# Interface substitutions in a minibinder against 6-carboxy-5,6,7,8-tetrahydropterin synthase

The target is a bacterial 6-carboxy-5,6,7,8-tetrahydropterin synthase, possibly a single domain of the enzyme. The site consists mainly of strands and adjoining loops, and faces the sheet of an 86-residue minibinder.

Target sequence: MGLPPEDGRRCVVYRVSKQLWFCAAHQVRLSETQCEDLHGHNYRVLIHAEAKDLDRTSYVIDFAELKKAAVEVCGRFDHRNINEVEPFREGERNPSAEELARYLWEQLARRFDDNRVRISKVEVFETDNNRAEYAP

Starting binder: QNKSDDELKAFAAEAFEAEGLPNAKDVKFKVVIKRKDEDGLHVVLSGYHYFREDGKLFKVTVVVFAEEKDGKWTFSPTYQIKEVKQ

The two are predicted to dock like this:
């Protein structure tokens, strides 16, 4: 069911989000010779999708399909040291919350973006209070 | 089913000792995170220890991921070794 257009912008935009967690360890490179000690986090991820029109079942995106893809992508890091997994293994790219958000967006947008649906942003929480997002 | 923090630390120590690093028994683990969701119970433990080799001092930082799913626990250690400059 569509909502009426707001204030003269592009017509109705429906937005949904899906949340998941994964546990991983990382270390941030502080300089060419120094990095943080390895730390474990319980990462919380929010994936946002939007569409101007709903599909025949009145969905933006099937939450089960979004969850399945997100679990697969996050599973590459789950229970691991992120610094040892592509693309963060290569030294200069730090596995910060910001870079994780961008990477997760890239992977999910490739799978889901089409002429109706887009993955509009990904949020990554390292802790309840420390959040980053990527919203291209 | 549920394991106490002391039980979690003991299993984490056992899993890390199996990695075979020097002085692995010296690590004192802390439970850092516990989370339960639809996929099970998830726990993160961390600790550190030191060892010497060839006159150099090294610090080992350890993270153990513990997960209970369908009544089964797994303990997955990962660690980092850095030379301590003296």
């Amino acid at each position: 069911m569509g909502l009426p257009p707001e204030d003269g912008r592009r017509c109705v935009v429906y937005r949904v989000s899906k949340q998941l967690w994964f546990c991983a360890a990382h270390q941030v490179r502080l300089s060419e010779t120094q990095c943080e000690d390895l730390h474990g986090h319980n990462y919380r991820v929010l994936i946002h999708a939007e569409a101007k029109d709903l599909d025949r079942t009145s969905y933006v995106i099937d939450f089960a399909e979004l969850k399945k893809a997100a679990v697969e992508v996050c599973g590459r890091f789950d229970h691991r040291n992120i610094n040892e997994v592509e693309p963060f293994r290569e030294g200069e790219r730090n596995p910060s919350a910001e870079e994780l958000a961008r990477y997760l967006w890239e992977q999910l947008a490739r799978r889901f973006d089409d002429n109706r649906v887009r993955i509009s942003k990904v949020e990554v929480f390292e802790t309840d209070n420390n959040r980053a997002e990527y919203a291209p | 089913q549920n394991k106490s923090d002391d039980e979690l630390k003991a299993f984490a120590a056992e899993a890390f000792e199996a990695e075979g690093l020097p002085n692995a028994k010296d690590v004192k683990f802390k439970v850092v995170i516990k989370r339960k969701d639809e996929d099970g119970l998830h726990v993160v433990l961390s600790g550190y220890h030191y060892f010497r080799e060839d006159g150099k001092l090294f610090k080992v930082t350890v993270v153990v991921f513990a997960e209970e799913k369908d009544g089964k626990w797994t303990f997955s250690p990962t660690y980092q070794i850095k030379e301590v400059k003296q």

Target residues W21, C23 to A25 and H39 to N42 lie in strands; Q27, D37, L38 and H79 to N81 lie in loops; and K67 lies in a helix. All structures and outcomes here are computed predictions, plausible but unconfirmed by measurement. Each mutant is built on and compared with the baseline, the best design so far. Substitutions always refer to the binder.

## 1. F65Y

In the binder's third strand, F65 rests against target C23, A24, A25, H79 and R80. The F65Y change is predicted to hurt binding severely. No reliable bound structure emerges, but the added hydroxyl may lack room or a polar partner.

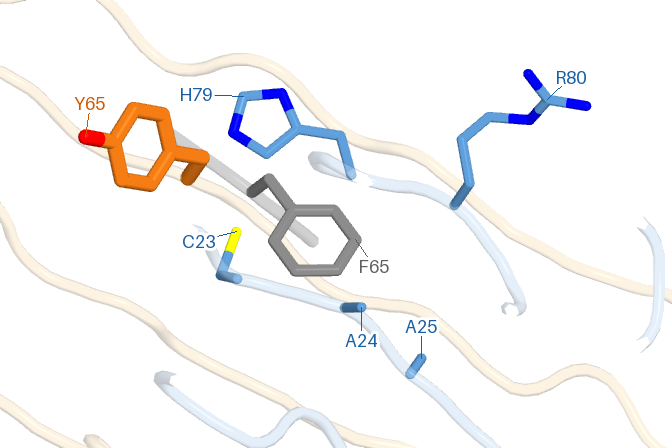
F65Y beside target C23, A24, A25, H79 and R80, with the old side chain gray, the new one orange and target residues blue. Only one of the repeated predictions is pictured each time, with dashes for its possible hydrogen bonds; the text goes by what most predictions agree on, which may be fewer bonds.

## 2. D37F

Binder D37, in a loop, only grazes target W21. When D37F is modeled, the complex is destabilized. The mutant's placement is uncertain, and so slight an original contact does not explain the loss.

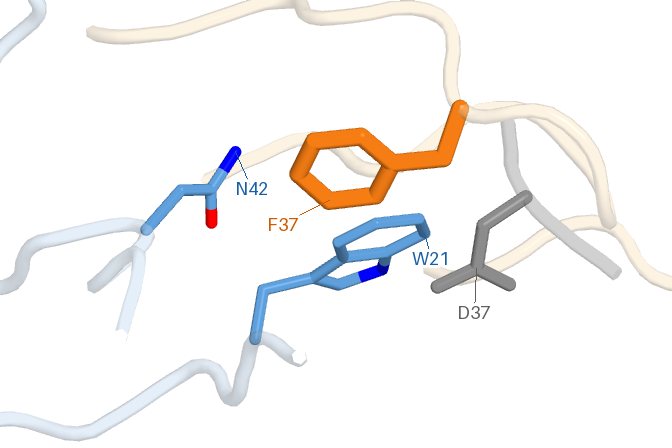
D37F near target W21 and N42.

## 3. V44A

Binder V44, in the second strand, lies against target C23. V44A is expected to leave the binder holding the target less tightly. The complex is not clearly defined, but alanine plausibly leaves a gap where valine's methyl groups sat.

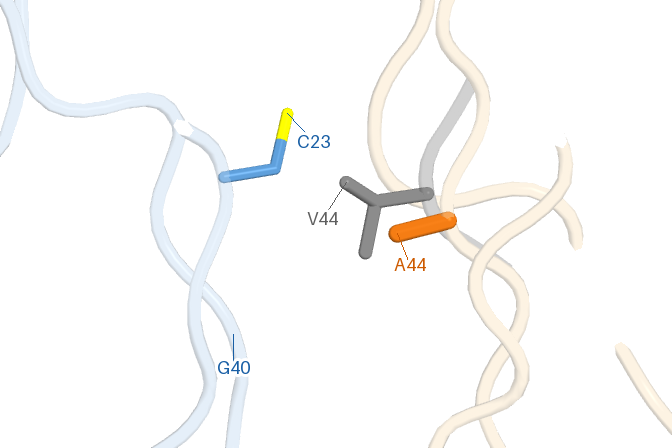
V44A with target C23 and G40.

## 4. V63I and Q80F

Binder V63 (third strand) touches target A25, L38 and G40, while binder Q80 (fourth strand) meets target L38 and hydrogen-bonds to target Q27. Put simply, V63I with Q80F is predicted to make this binder stick about as before. Isoleucine exchanges target G40 for H39, and phenylalanine touches only target Q27, without the hydrogen bond. Gains and losses may cancel, and neither substitution is kept.

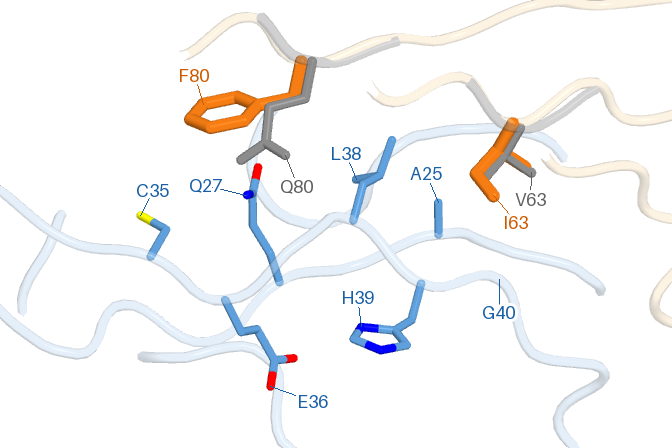
V63I and Q80F among target A25, Q27, L38, H39 and G40.

## 5. V63L and F65W

Binder V63 and F65 sit side by side on the sheet, sharing target A25. The combined V63L and F65W change greatly hurts predicted binding. No dependable binding mode remains. The larger indole may crowd the site, although leucine's effect cannot be separated.

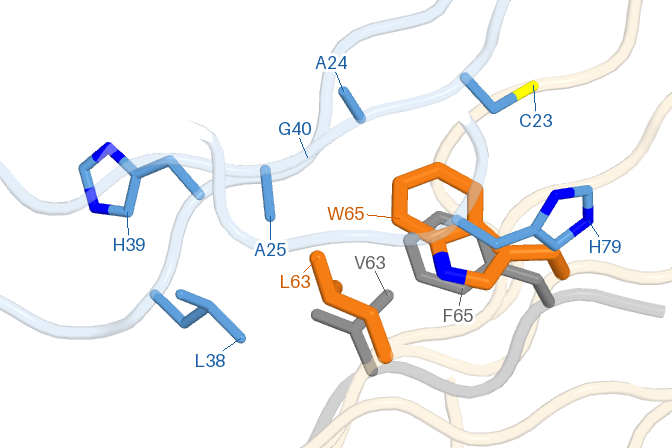
V63L and F65W with target C23, A25, L38 and H79.

## 6. H42W and F65V

Binder H42, in the second strand, brushes target C23 and H79, both also contacted by binder F65. When H42W and F65V are modeled, the complex is strongly destabilized. Its geometry is unresolved. Valine probably cannot fill the ring's space, and tryptophan may add an obstruction.

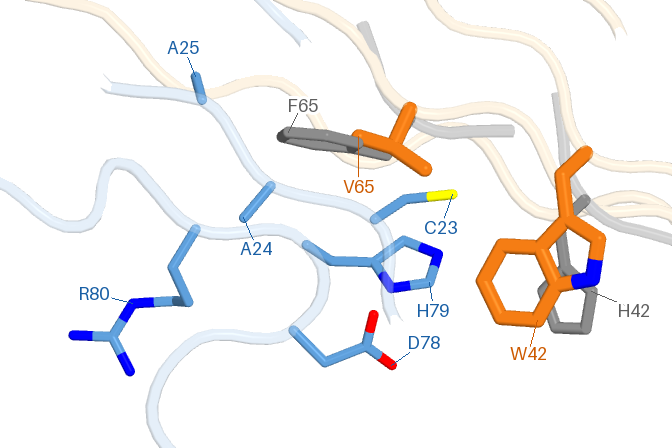
H42W and F65V near target C23, A25, H79 and R80.

## 7. R35M

In the first strand, binder R35 lies along target W21 and N42, hydrogen-bonding to the latter. R35M is predicted to leave the binder less tightly bound. New contacts cannot be assigned, so the cause is unclear; a long, flexible side chain with no polar tip to anchor it may fit poorly.

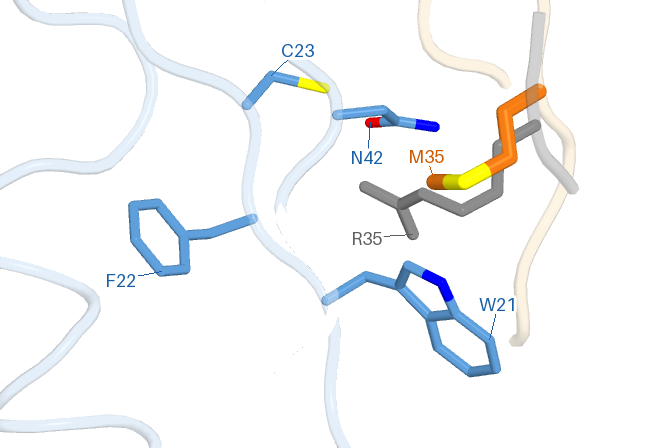
R35M beside target W21, C23 and N42.

## 8. T61D and T78V

Binder T61 (third strand) contacts target L38, while binder T78 (fourth strand) skims target A25, L38, N81 and E84. In short, T61D with T78V makes the modeled binder stick much as before. Valine settles against target R80 and N81, but aspartate approaches the like-charged target D37. Binder I33 also loses target H41, and binder F65 loses target R80. Repulsion may offset better packing, and the pair is not retained.

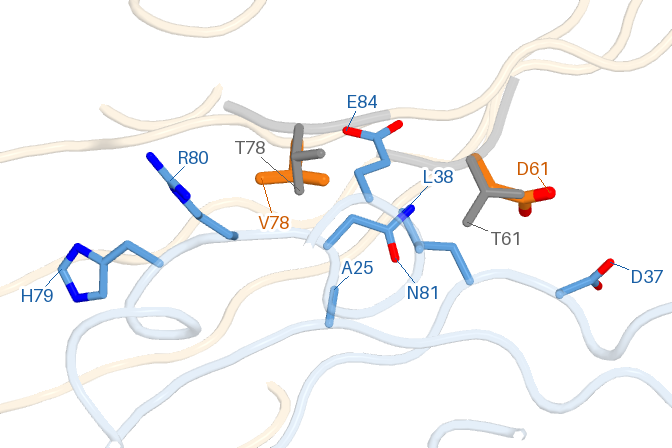
T61D and T78V with target D37, L38, R80 and N81.

## 9. F65H

The ring of binder F65 bridges the target's C23–A25 strand and H79–R80 loop. The F65H change is computed to hurt binding badly. No trustworthy arrangement results. Histidine is aromatic but smaller and more polar, suggesting that a flat ring alone is insufficient.

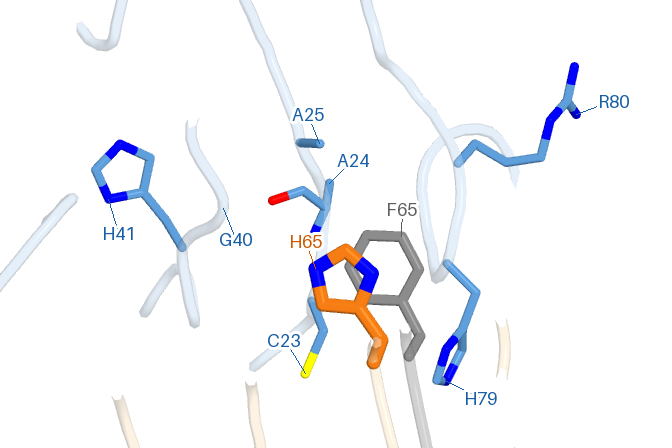
F65H among target C23, A24, A25, H79 and R80.

## 10. V44I and Q80S

Binder V44 touches target C23, and binder Q80 engages target Q27 and L38. When V44I and Q80S are modeled, the complex is stabilized, and this mutant becomes the baseline. Isoleucine reaches target G40 and H41 as well as C23, while serine preserves the hydrogen bond to target Q27 and contact with L38. Fuller packing and a less flexible hydrogen-bonding group could both contribute.

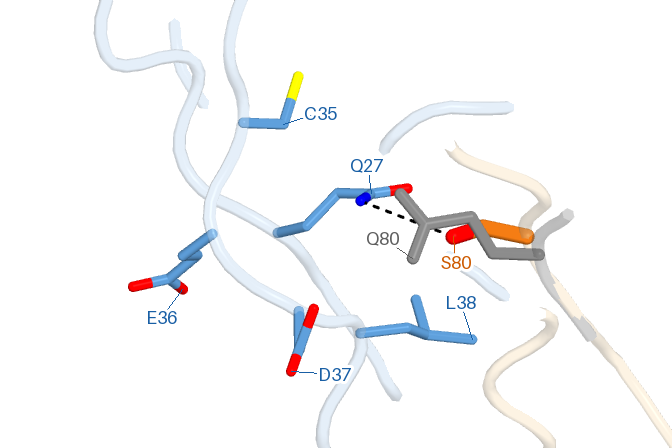
Q80S beside target Q27 and L38.

## 11. F65W and E67Y

Binder E67, further along the third strand, shares target H79 with binder F65. F65W with E67Y is expected to leave the binder far less tightly bound. The mutant cannot be placed reliably. Both substitutions add bulk, and tryptophan's presence in mutant 5 points toward crowding at position 65 without proving it.

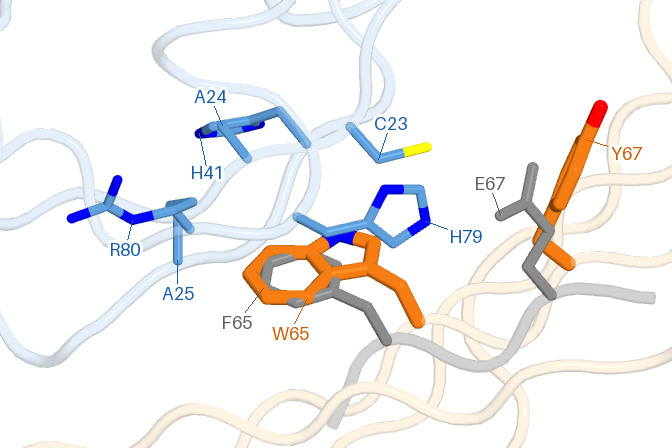
F65W and E67Y near target C23, A25, H79 and R80.

## 12. T78V

In the current baseline, binder T78 rests on target N81. Put simply, T78V is predicted to make this binder stick more tightly, and it is carried forward. Valine contacts target R80, although binder I33 loses target H41. Replacing a hydroxyl with a methyl probably suits arginine's aliphatic stem. T61D may therefore have masked a benefit in mutant 8, though the backgrounds differ.

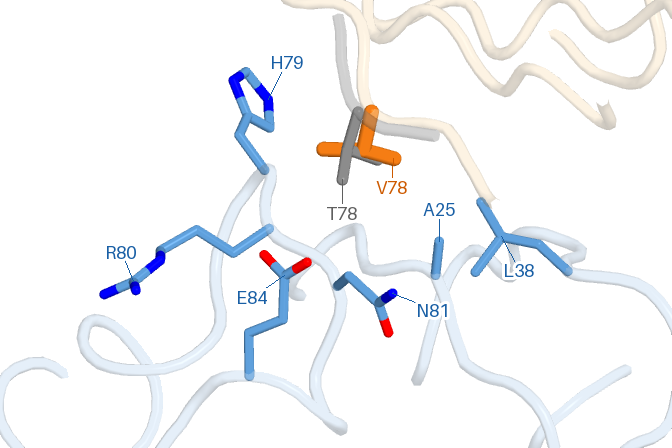
T78V with target R80, N81 and E84.

## 13. K59H and S80Q

Binder K59, in the third strand, forms a salt bridge with target D37, and binder S80 hydrogen-bonds to target Q27. The K59H and S80Q change hurts predicted binding. Histidine scarcely reaches the aspartate, whereas glutamine keeps serine's contacts and binder R35 regains a hydrogen bond to target N42. The lost salt bridge is the likelier cause, though it is not tested alone.

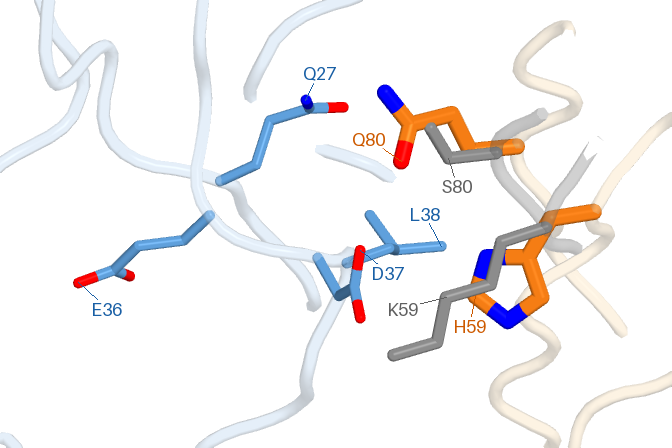
K59H and S80Q beside target Q27, D37 and L38.

## 14. F65Q

Binder F65 still covers target C23, A24, A25, H79 and R80. When F65Q is modeled, the complex is greatly destabilized. Glutamine hydrogen-bonds to the backbone of target H79 but loses target A25 and R80. Binder E67 gains a hydrogen bond to target H79, and binder V63 a contact with target G40. These additions apparently cannot replace a broad nonpolar ring.

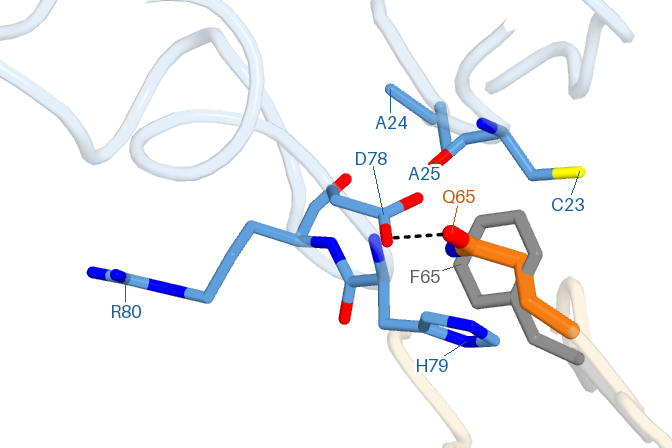
F65Q among target C23, A24, A25, H79 and R80.

## 15. S80V and K85T

Binder S80 contacts target Q27 and L38, while binder K85, in the terminal loop, hardly meets the target. S80V with K85T is expected to leave binding about as tight, and the baseline stands. Valine touches both of serine's partners without the hydrogen bond, and threonine makes no lasting contact. Packing may thus compensate for that bond.

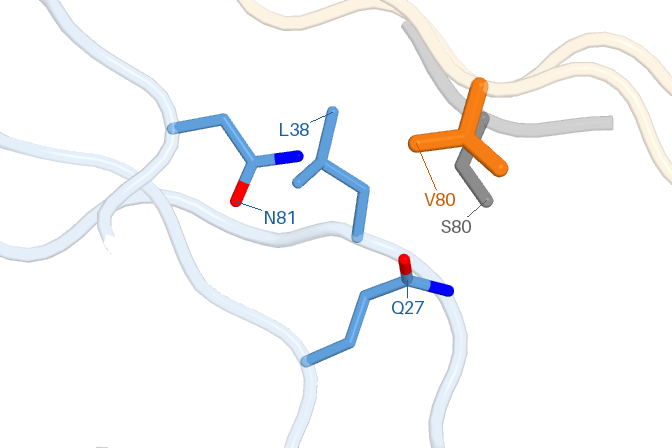
S80V near target Q27, L38 and N81.

## 16. R35V and H42Q

Binder R35 lies against target W21 and N42, and binder H42 only grazes target C23. In short, R35V with H42Q makes the modeled binder stick more tightly, and both enter the baseline. Valine retains target N42, and glutamine settles onto target C23. Binder I33 recovers target H41, while binder D37 now contacts target W21 and hydrogen-bonds to target N42. Compact valine, unlike methionine, may let the adjacent loop approach, but the credit cannot be divided.

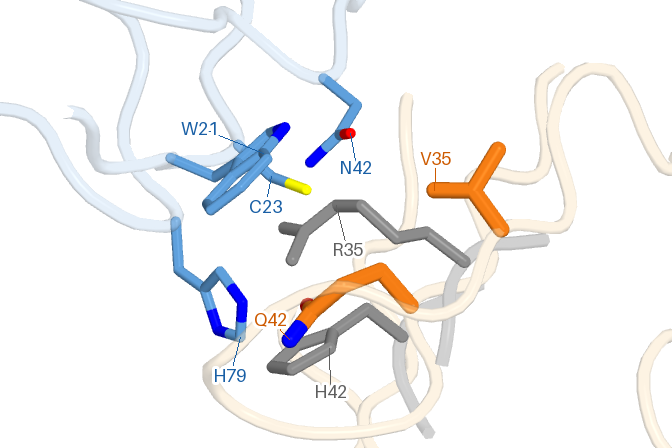
R35V and H42Q with target W21, C23, N42 and H79.

## 17. E38D and F65I

Binder loop residue E38 touches target W21 and forms a salt bridge with target K67, while binder F65 spans its usual patch. The E38D and F65I change is predicted to hurt binding. Aspartate keeps target W21 but loses the bridge, and isoleucine misses target A25 and R80. Shorter reach at either position may be responsible, despite new hydrogen bonds from binder E67 and S76 to target H79.

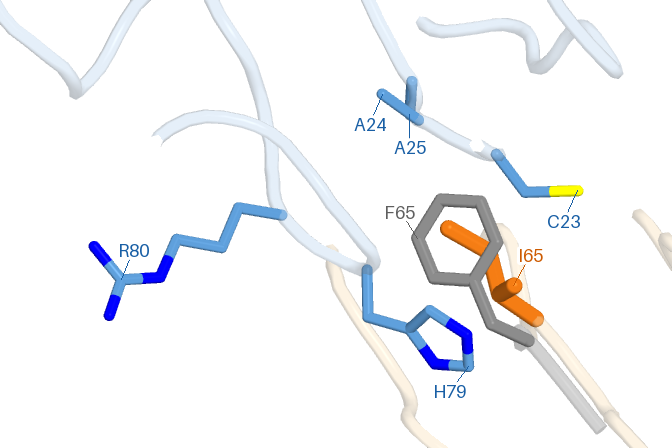
F65I beside target C23, A24, A25, H79 and R80.

## 18. D37F and E38I

Binder D37 and E38 both touch target W21, and pair with target N42 and K67 respectively. When D37F and E38I are modeled, the complex is severely destabilized. Phenylalanine keeps only target W21, and isoleucine has no stable partner. Binder I33, I44 and F65 lose target H41, C23 and R80 respectively, suggesting that the loop's polar contacts help seat the whole sheet.

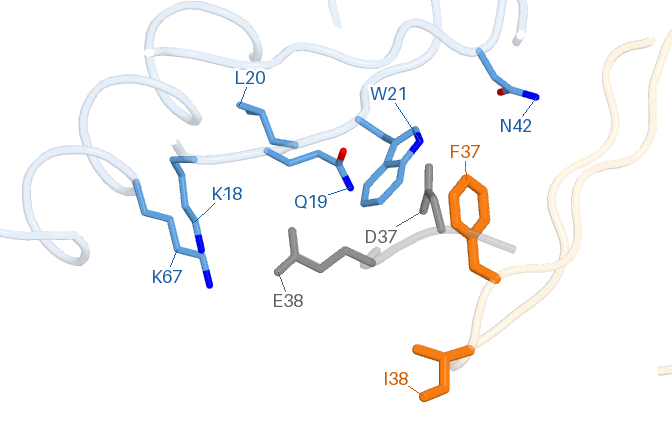
D37F and E38I near target W21, N42 and K67.

## What the target favors

The best design is mutant 16, which carries R35V, H42Q, V44I, T78V and Q80S. It is predicted to bind far better than the starting binder, with a confidently modeled interface.

Final binder: QNKSDDELKAFAAEAFEAEGLPNAKDVKFKVVIKVKDEDGLQVILSGYHYFREDGKLFKVTVVVFAEEKDGKWTFSPVYSIKEVKQ

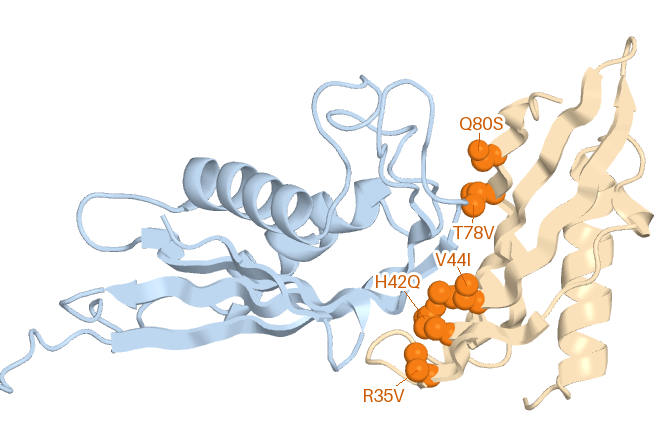
The final complex, with the target pale blue, the binder pale orange and side chains that differ from the start as orange spheres.

Above all, the predictions favor phenylalanine at binder position 65, between the target's C23–A25 strand and H79–R80 loop. Every mutant replacing it fares worse, although only tyrosine, histidine and glutamine are tested alone. Around it, they favor branched nonpolar side chains: isoleucine at binder position 44, valine at 78, and valine or possibly isoleucine at 63. Binder V35 and Q42 are favored as a pair.

At the margins, the preferred design matches binder K59 and K82 with target D37, binder E38 with target K67, and binder D37 with target N42. Binder position 80 is more tolerant, and its hydrogen bond appears dispensable. The predictions argue against shrinking position 44, making the binder's acidic loop hydrophobic and, more tentatively, shortening its salt-bridging side chains or placing a negative charge beside target D37.